Mutating a minibinder against an archaeal ArsR family regulator

The target was an archaeal transcriptional regulator of the ArsR family, or possibly one domain of it. Its site was a largely hydrophobic, helical surface interspersed with charged side chains, and the starting design, 69 residues long, met it with three helices.

Target sequence: MDEKPLLERILRKLEKIEAMLFDMESRISVLEKALSIESDPILKRALTLAKVEVGLVYNLLDNVDVISKLPTVFRDDISIAIILSLLEGPKNISQITEDVKRMRGKSSRRIISEKLAQMETIGIVKSYRVGPSKYYELRIKRR

Starting binder: SRSERLREILRRQARASSEIFASDSEDALARFPSNQSAFLEAIAGVGFGEEGRRAFESLSRASRDRFSR

The predicted pose of the binder on its target:
Amino acid sequence: MDEKPLLERILRKLEKIEAMLFDMESRISVLEKALSIESDPILKRALTLAKVEVGLVYNLLDNVDVISKLPTVFRDDISIAIILSLLEGPKNISQITEDVKRMRGKSSRRIISEKLAQMETIGIVKSYRVGPSKYYELRIKRR
Amino acid sequence: SRSERLREILRRQARASSEIFASDSEDALARFPSNQSAFLEAIAGVGFGEEGRRAFESLSRASRDRFSR
Repeated sequence: MDEKPLLERILRKLEKIEAMLFDMESRISVLEKALSIESDPILKRALTLAKVEVGLVYNLLDNVDVISKLPTVFRDDISIAIILSLLEGPKNISQITEDVKRMRGKSSRRIISEKLAQMETIGIVKSYRVGPSKYYELRIKRR
Repeated sequence: SRSERLREILRRQARASSEIFASDSEDALARFPSNQSAFLEAIAGVGFGEEGRRAFESLSRASRDRFSR
């Protein structure tokens, strides 16, 4: 078994990815500064998604437990629809369910609740309460 | 319209990102850089004035030089 050449290749790839992440954060900052994102909510949503994507890759680099769970969460279109719904801001389960129904033509509150719980466990979303209502929002990792 | 182009770019990227992160981590790490770069370039192509585009291109050039190996 030849582990040294493989390990060196993996480490070189990881160093390259970390450097690319720094570059991407800089490019996002340039876009935020150069664009009037306050006056364009769709543009703000797009840059929010870019930040979430960077955060997911940092998690892949730093957290083996998250890495093992990501493929199971992202195997279907429901996860895509939930992410798109939450890019607009925090929402409760009823609002998310309605958005998913609008996007996909059908939805199940039970399935969406299960997906949200999975996403919360791996750190893609977080939840909090306002009175009796539970709200979900995308977790944006700060560097 | 600009709004329609941004919505399509956003929808397409959310789908691509979900598919990338549904794969194993080595595959996700391999696929992410080019996918993210294309996403940011699409945003820049729709959303920039000339000053912002020049700043974005300058930063991209410096990053490519730094990562050349």

All structures and binding outcomes described here came from computer prediction, not measurement. Each variant was built on the best design up to that point, the current lead, and compared with it. Mutations were always in the binder.

Variant 1. Alanine 28 to leucine was combined with leucine 59 to phenylalanine. Ala28 had only grazed the target's Leu60, while Leu59 had rested against its Val30. The result was a large predicted gain, and this became the current lead. Leu28 now lay against target Leu60, which binder Phe21 and Leu29 no longer contacted, and Phe59 leaned on target Arg27. The larger side chains probably buried more nonpolar surface, though their separate contributions were unknown.

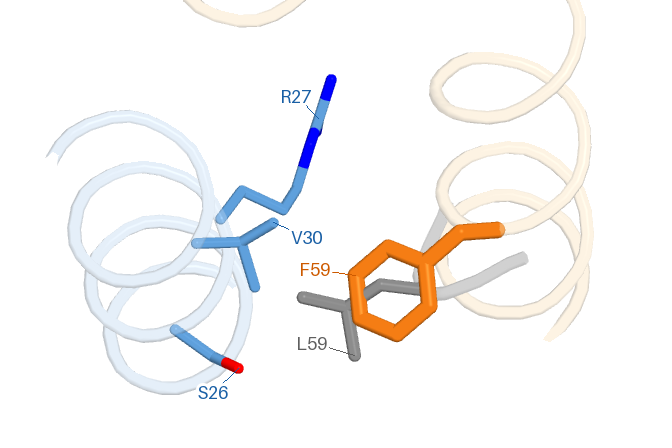
Leucine 59 to phenylalanine near target Ser26, Arg27 and Val30, with the old side chain gray, the new one orange and target residues blue. In every panel, a dashed line is a polar contact in that particular model; the text counts only contacts that most of the models share.

Variant 2. The mutations were serine 37 to asparagine and phenylalanine 48 to leucine. Ser37 had hydrogen-bonded to the target's Arg27, and Phe48 had covered its Leu31 and Leu35. The pair was predicted to weaken binding greatly. Asn37 kept the hydrogen bond, whereas Leu48 touched target Leu31 and Ala34 but not Leu35. That made the lost ring the likelier cause, since leucine spans less of a hydrophobic patch.

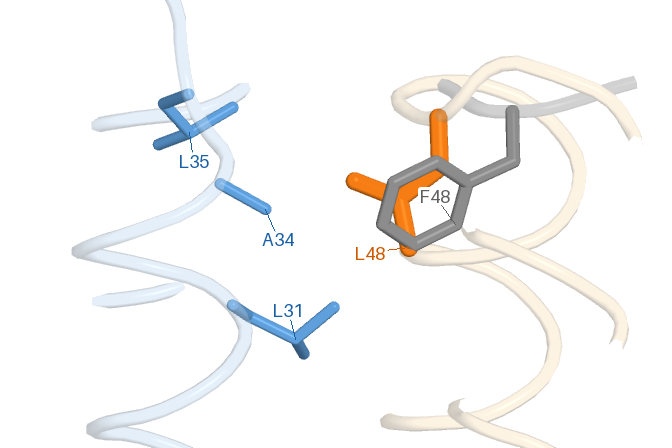
Phenylalanine 48 to leucine beside target Leu31, Ala34 and Leu35.

Variant 3. Leucine 6 to lysine accompanied phenylalanine 48 to leucine. Leu6 had sat against the target's Ile42 and Leu43, and Phe48 against its Leu31 and Leu35. By the score, this variant was far inferior. It could not be placed reliably on the target, so its contacts were unknown. A charge in a greasy spot may have compounded the loss of the ring.

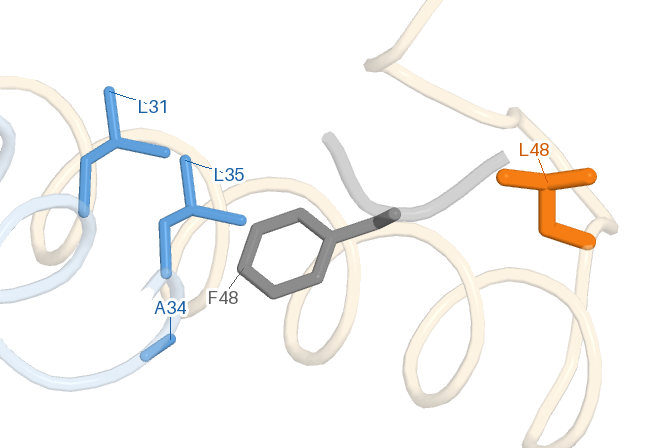
Phenylalanine 48 to leucine, with the designs superimposed, near target Leu31, Ala34 and Leu35.

Variant 4. This paired leucine 28 to aspartate with arginine 31 to alanine. Leu28 had contacted the target's Leu60, while Arg31 had no consistent partner on the target. Affinity was expected to fall sharply. Neither new residue held a contact, and binder Ser25 and Leu29 lost target Ile67 and Ile17, respectively. A carboxylate probably suited this hydrophobic area poorly, although Arg31 might also have supported the binder's fold.

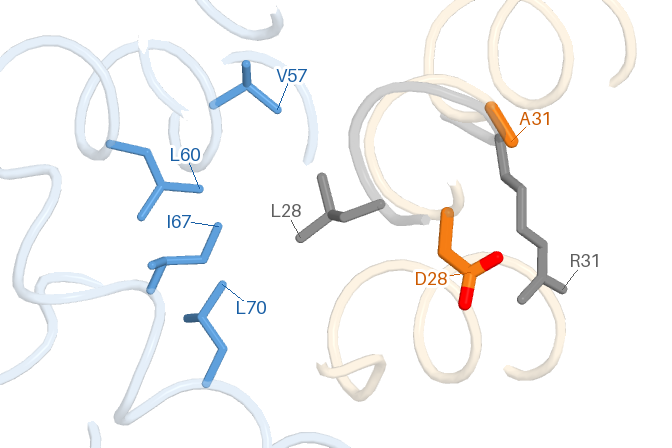
Leucine 28 to aspartate and arginine 31 to alanine, with target Val57, Leu60, Ile67 and Leu70.

Variant 5. Arginine 7 to histidine came with phenylalanine 48 to tyrosine. Arg7 had touched the target's Ile42, close to the like charge of its Arg45, and Phe48 had lain over its Leu31 and Leu35. A large predicted loss followed. His7 retained target Ile42, and Tyr48 kept both leucines and added Ala34, but the binder shifted position. The contacts offered little explanation, though a hydroxyl may have been awkward to bury there.

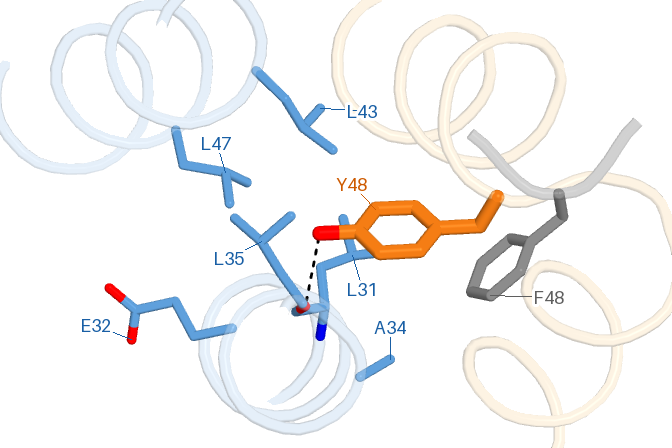
Phenylalanine 48 to tyrosine among target Leu31, Glu32, Ala34, Leu35, Leu43 and Leu47.

Variant 6. The changes were glutamine 36 to isoleucine and serine 60 to glutamate. Gln36 had lain along the target's Met24 and hydrogen-bonded to the backbone of its Ala50, while Ser60 had bonded to its Arg27. Together they were predicted to be very harmful. Ile36 touched target Met24 and Ala50, but its side chain could not hydrogen-bond, and Glu60 found no stable partner. Either missing bond could have mattered.

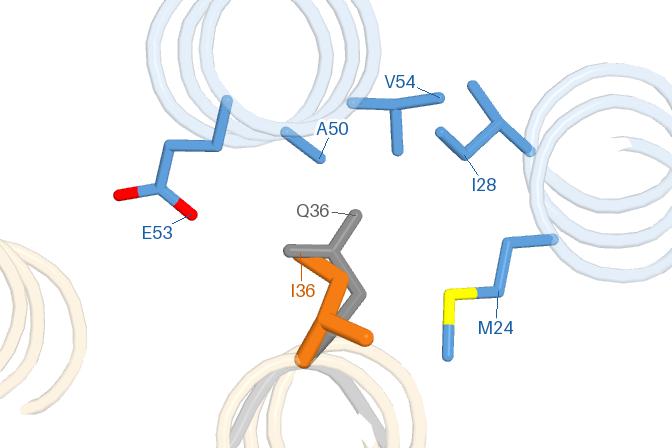
Glutamine 36 to isoleucine near target Met24, Ile28, Ala50, Glu53 and Val54.

Variant 7. Alanine 22 to tryptophan was joined by isoleucine 43 to tryptophan. Ala22 had nestled against the target's Phe74 and Arg75, with a backbone hydrogen bond to the latter, and Ile43 had met its Ala46 and Leu47. Predicted binding weakened greatly, and no dependable binding arrangement emerged. One or both indole rings were presumably too bulky for the space.

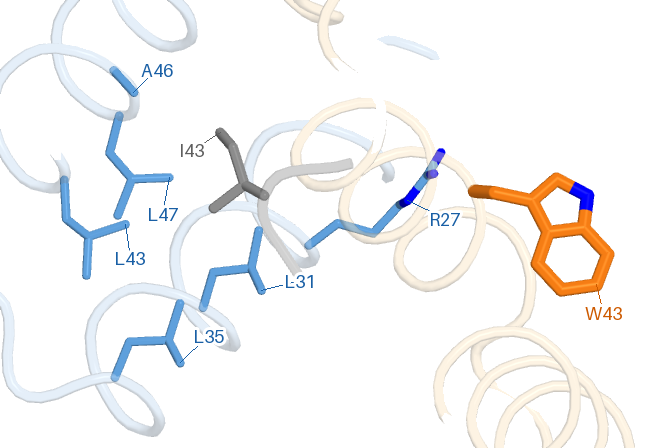
Isoleucine 43 to tryptophan, with the designs superimposed, near target Leu31, Leu35, Leu43, Ala46 and Leu47.

Variant 8. Here aspartate 24 to serine went with leucine 40 to phenylalanine. Asp24, in a loop, had made no regular target contact, while Leu40 had fitted against the target's Arg27, Ile28 and Leu31. The variant was inferior by the score. Ser24 stayed unengaged and Phe40 added target Met24, but binder Ala22 lost its hold on target Arg75, even as helix 1 gained contacts elsewhere. Either the ring or the altered loop may have disturbed the fit.

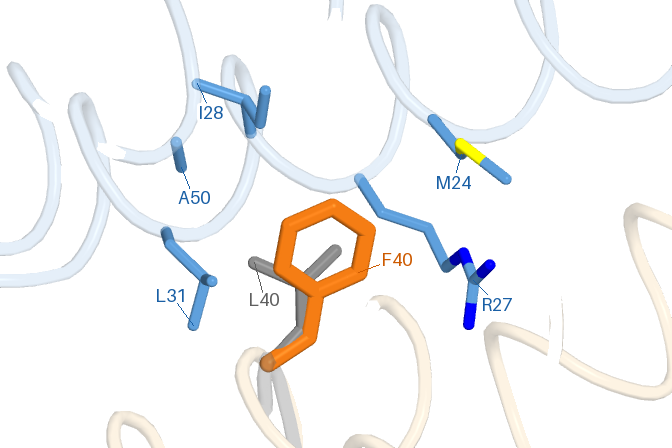
Leucine 40 to phenylalanine among target Met24, Arg27, Ile28, Leu31 and Ala50.

Variant 9. Alanine 14 to tyrosine was tried with serine 63 to arginine. Ala14 had just brushed the target's Leu49 and Leu84, and Ser63 had hydrogen-bonded to its Asp23. The combination was expected to reduce affinity substantially. Tyr14 reached target Leu49 and Arg63 formed a salt bridge with Asp23, but the binder moved, breaking contacts from its Arg2 to target Asp40 and from its Leu10 to target Leu49. The added bulk apparently displaced more than it contributed.

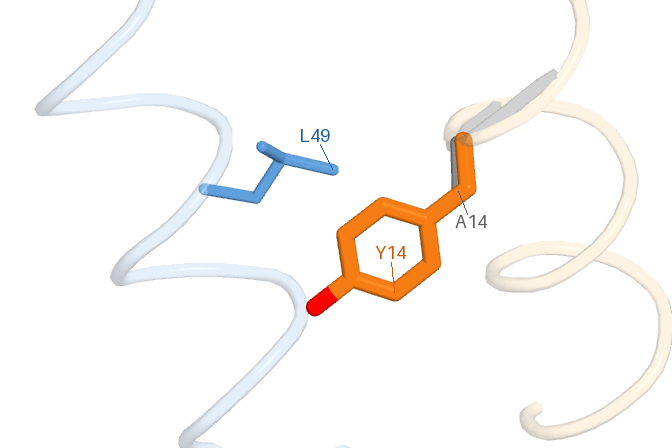
Alanine 14 to tyrosine, with the designs superimposed, beside target Leu49.

Variant 10. This combined leucine 10 to lysine and phenylalanine 32 to isoleucine. Leu10 had rested on the target's Arg45, Ala46 and Leu49, while Phe32 had occupied a pocket lined by its Leu21, Met24, Glu53, Val54 and Val57. The predicted loss was large, and the binder's placement became uncertain. Lysine would bring positive charge near target Arg45, and isoleucine would probably underfill the pocket.

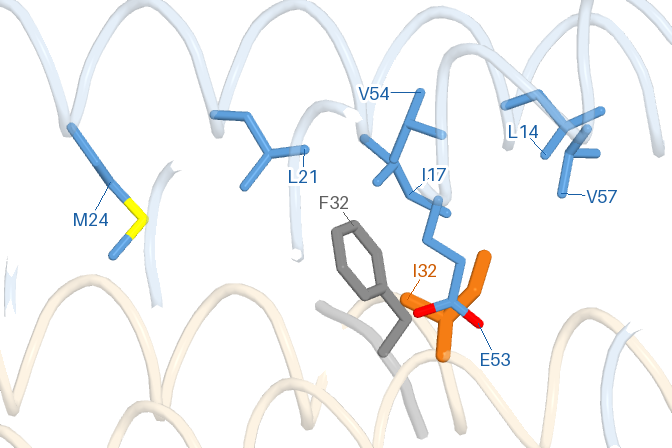
Phenylalanine 32 to isoleucine among target Leu21, Met24, Glu53, Val54 and Val57.

Variant 11. Phenylalanine 21 to isoleucine was paired with arginine 66 to phenylalanine. Phe21 had sat among the target's Glu53, Leu56, Val57 and Phe74, whereas Arg66 had only skimmed its Asp23. These mutations were predicted to be strongly harmful, and the complex could not be modelled with confidence. With so much more contact at stake, position 21 was the more plausible source.

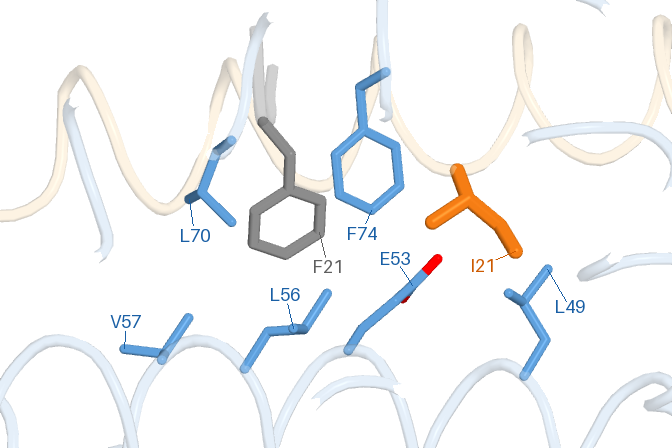
Phenylalanine 21 to isoleucine, with the designs superimposed, near target Glu53, Leu56, Val57 and Phe74.

Variant 12. Serine 60 to glutamate returned, alongside phenylalanine 67 to isoleucine. Ser60 had hydrogen-bonded to the target's Arg27, and Phe67 had spread across its Ala19, Met20 and Asp23. The score placed this variant far below the current lead. Glu60 now made a salt bridge to target Arg27, but Ile67 kept only Asp23, and binder Leu10 and Phe21 lost target Leu49 and Phe74, respectively. The reduced hydrophobic contact may have outweighed the ion pair.

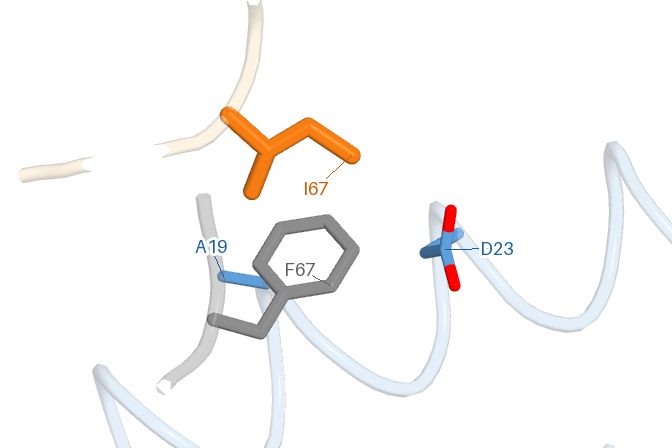
Phenylalanine 67 to isoleucine, with the designs superimposed, near target Ala19 and Asp23.

Variant 13. The mutations were phenylalanine 21 to leucine and serine 37 to phenylalanine. Phe21 had engaged the target's Glu53, Leu56, Val57 and Phe74, and Ser37 had bonded to its Arg27. Expected affinity dropped steeply, with no trustworthy docking position. Leucine, like isoleucine, may have been too small at position 21, but a phenylalanine at 37 also could not supply the hydrogen bond.

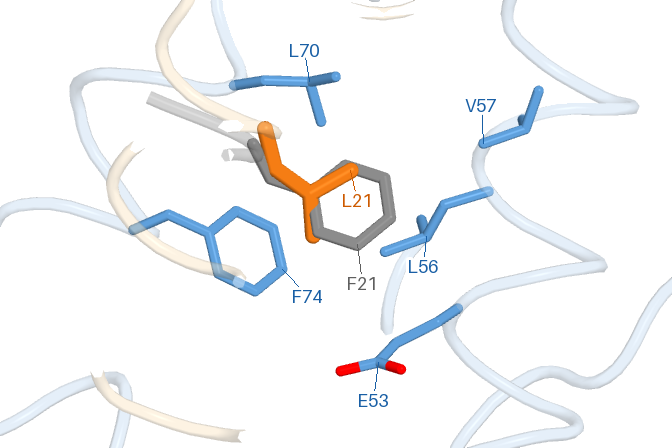
Phenylalanine 21 to leucine beside target Glu53, Leu56, Val57, Leu70 and Phe74.

Variant 14. Glutamine 13 to glutamate came with serine 17 to arginine. Both original residues had hydrogen-bonded to the target's Glu53, and Gln13 had also touched its Leu49. The pair was predicted to weaken binding severely, leaving the interface undefined. Glu13 would likely repel target Glu53, and arginine, despite its complementary charge, may not have fitted in serine's space.

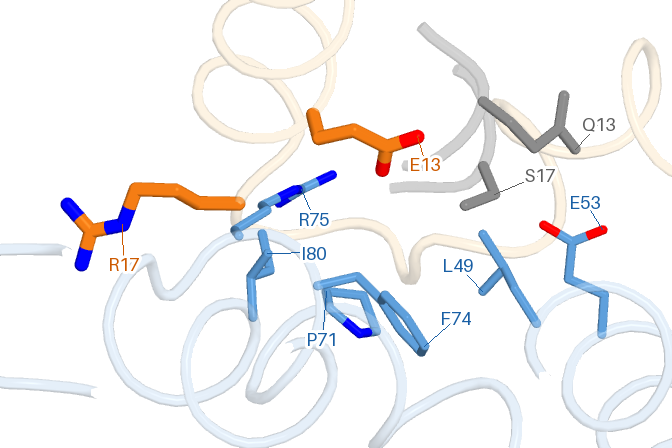
Glutamine 13 to glutamate and serine 17 to arginine, with the designs superimposed, near target Leu49, Glu53, Phe74 and Ile80.

Variant 15. Arginine 7 to lysine accompanied phenylalanine 67 to aspartate. Arg7 had contacted the target's Ile42 near its Arg45, and Phe67 had covered its Ala19, Met20 and Asp23. This gave a large predicted loss. Lys7 still met target Ile42, but Asp67 had no lasting contact. Removing the ring probably mattered more, and target Asp23 may also have repelled the new carboxylate.

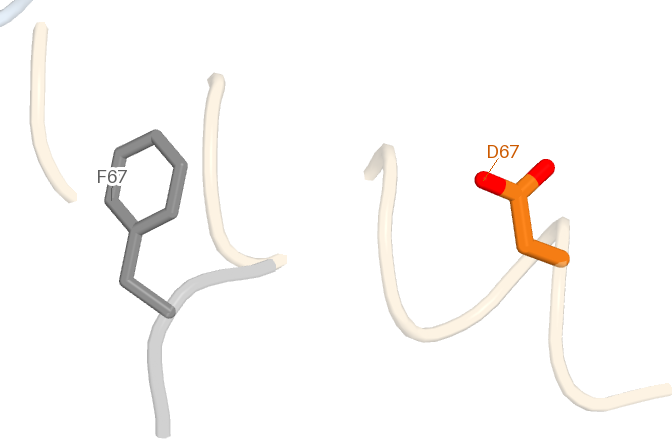
Phenylalanine 67 to aspartate, with the designs superimposed and no target residue near enough to draw.

Variant 16. Serine 25 to proline was combined with serine 37 to asparagine. Ser25 had touched the target's Ile67, and Ser37 had hydrogen-bonded to its Arg27. The mutations were expected to enhance affinity, and the variant became the current lead. Pro25 contacted target Ile10 as well as Ile67, while Asn37 preserved the hydrogen bond. Binder Glu26 gained salt bridges to target Arg9 and Lys13, and binder Leu28 moved from target Leu60 to Ile67. Proline may have steadied the start of helix 2 while adding nonpolar surface, although it was never tested alone.

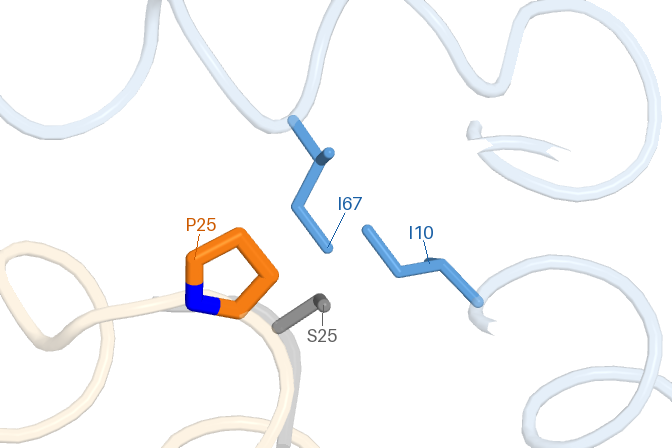
Serine 25 to proline beside target Ile10 and Ile67.

Variant 16 was the best design overall, far superior to the start by the score and with a confidently predicted interface. It carried serine 25 to proline, alanine 28 to leucine, serine 37 to asparagine and leucine 59 to phenylalanine.

Final binder: SRSERLREILRRQARASSEIFASDPEDLLARFPSNQNAFLEAIAGVGFGEEGRRAFESFSRASRDRFSR

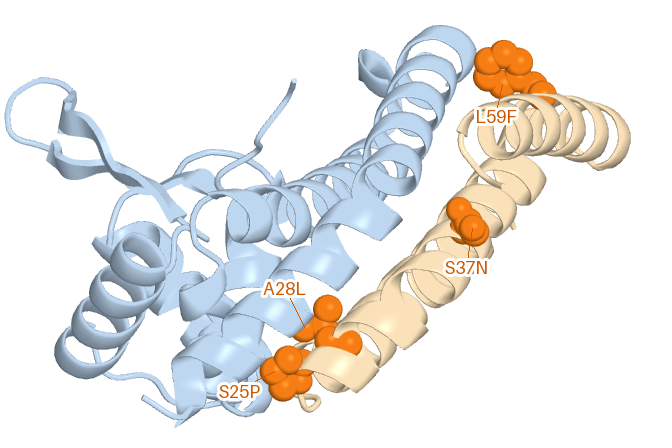
The whole final complex, with the target pale blue, the binder pale orange and side chains differing from the start as orange spheres.

Because mutations came in pairs, preferences at single positions remained inferences. The predictions favored phenylalanine at binder positions 21, 32, 48 and 67, facing the target's hydrophobic patches around Val57 and Phe74, Leu21 and Met24, Leu31 and Leu35, and Ala19, respectively. They favored aliphatic side chains at binder positions 6, 10, 28, 40 and 43, proline at 25 and alanine at 14 and 22. Phe59 belonged to the best design but held no steady target contact there.

The favored polar contacts ran mostly through neutral side chains: binder Gln13 and Ser17 to target Glu53, Gln36 to the target's Ala50 backbone, Asn37 and Ser60 to target Arg27, and Ser63 to target Asp23. Binder Arg2 and Glu26 added salt bridges. The predictions argued against replacing the interface phenylalanines, putting charges into hydrophobic patches, crowding snug positions with large rings, and exchanging neutral hydrogen-bonding residues for charged ones, even where a salt bridge could form.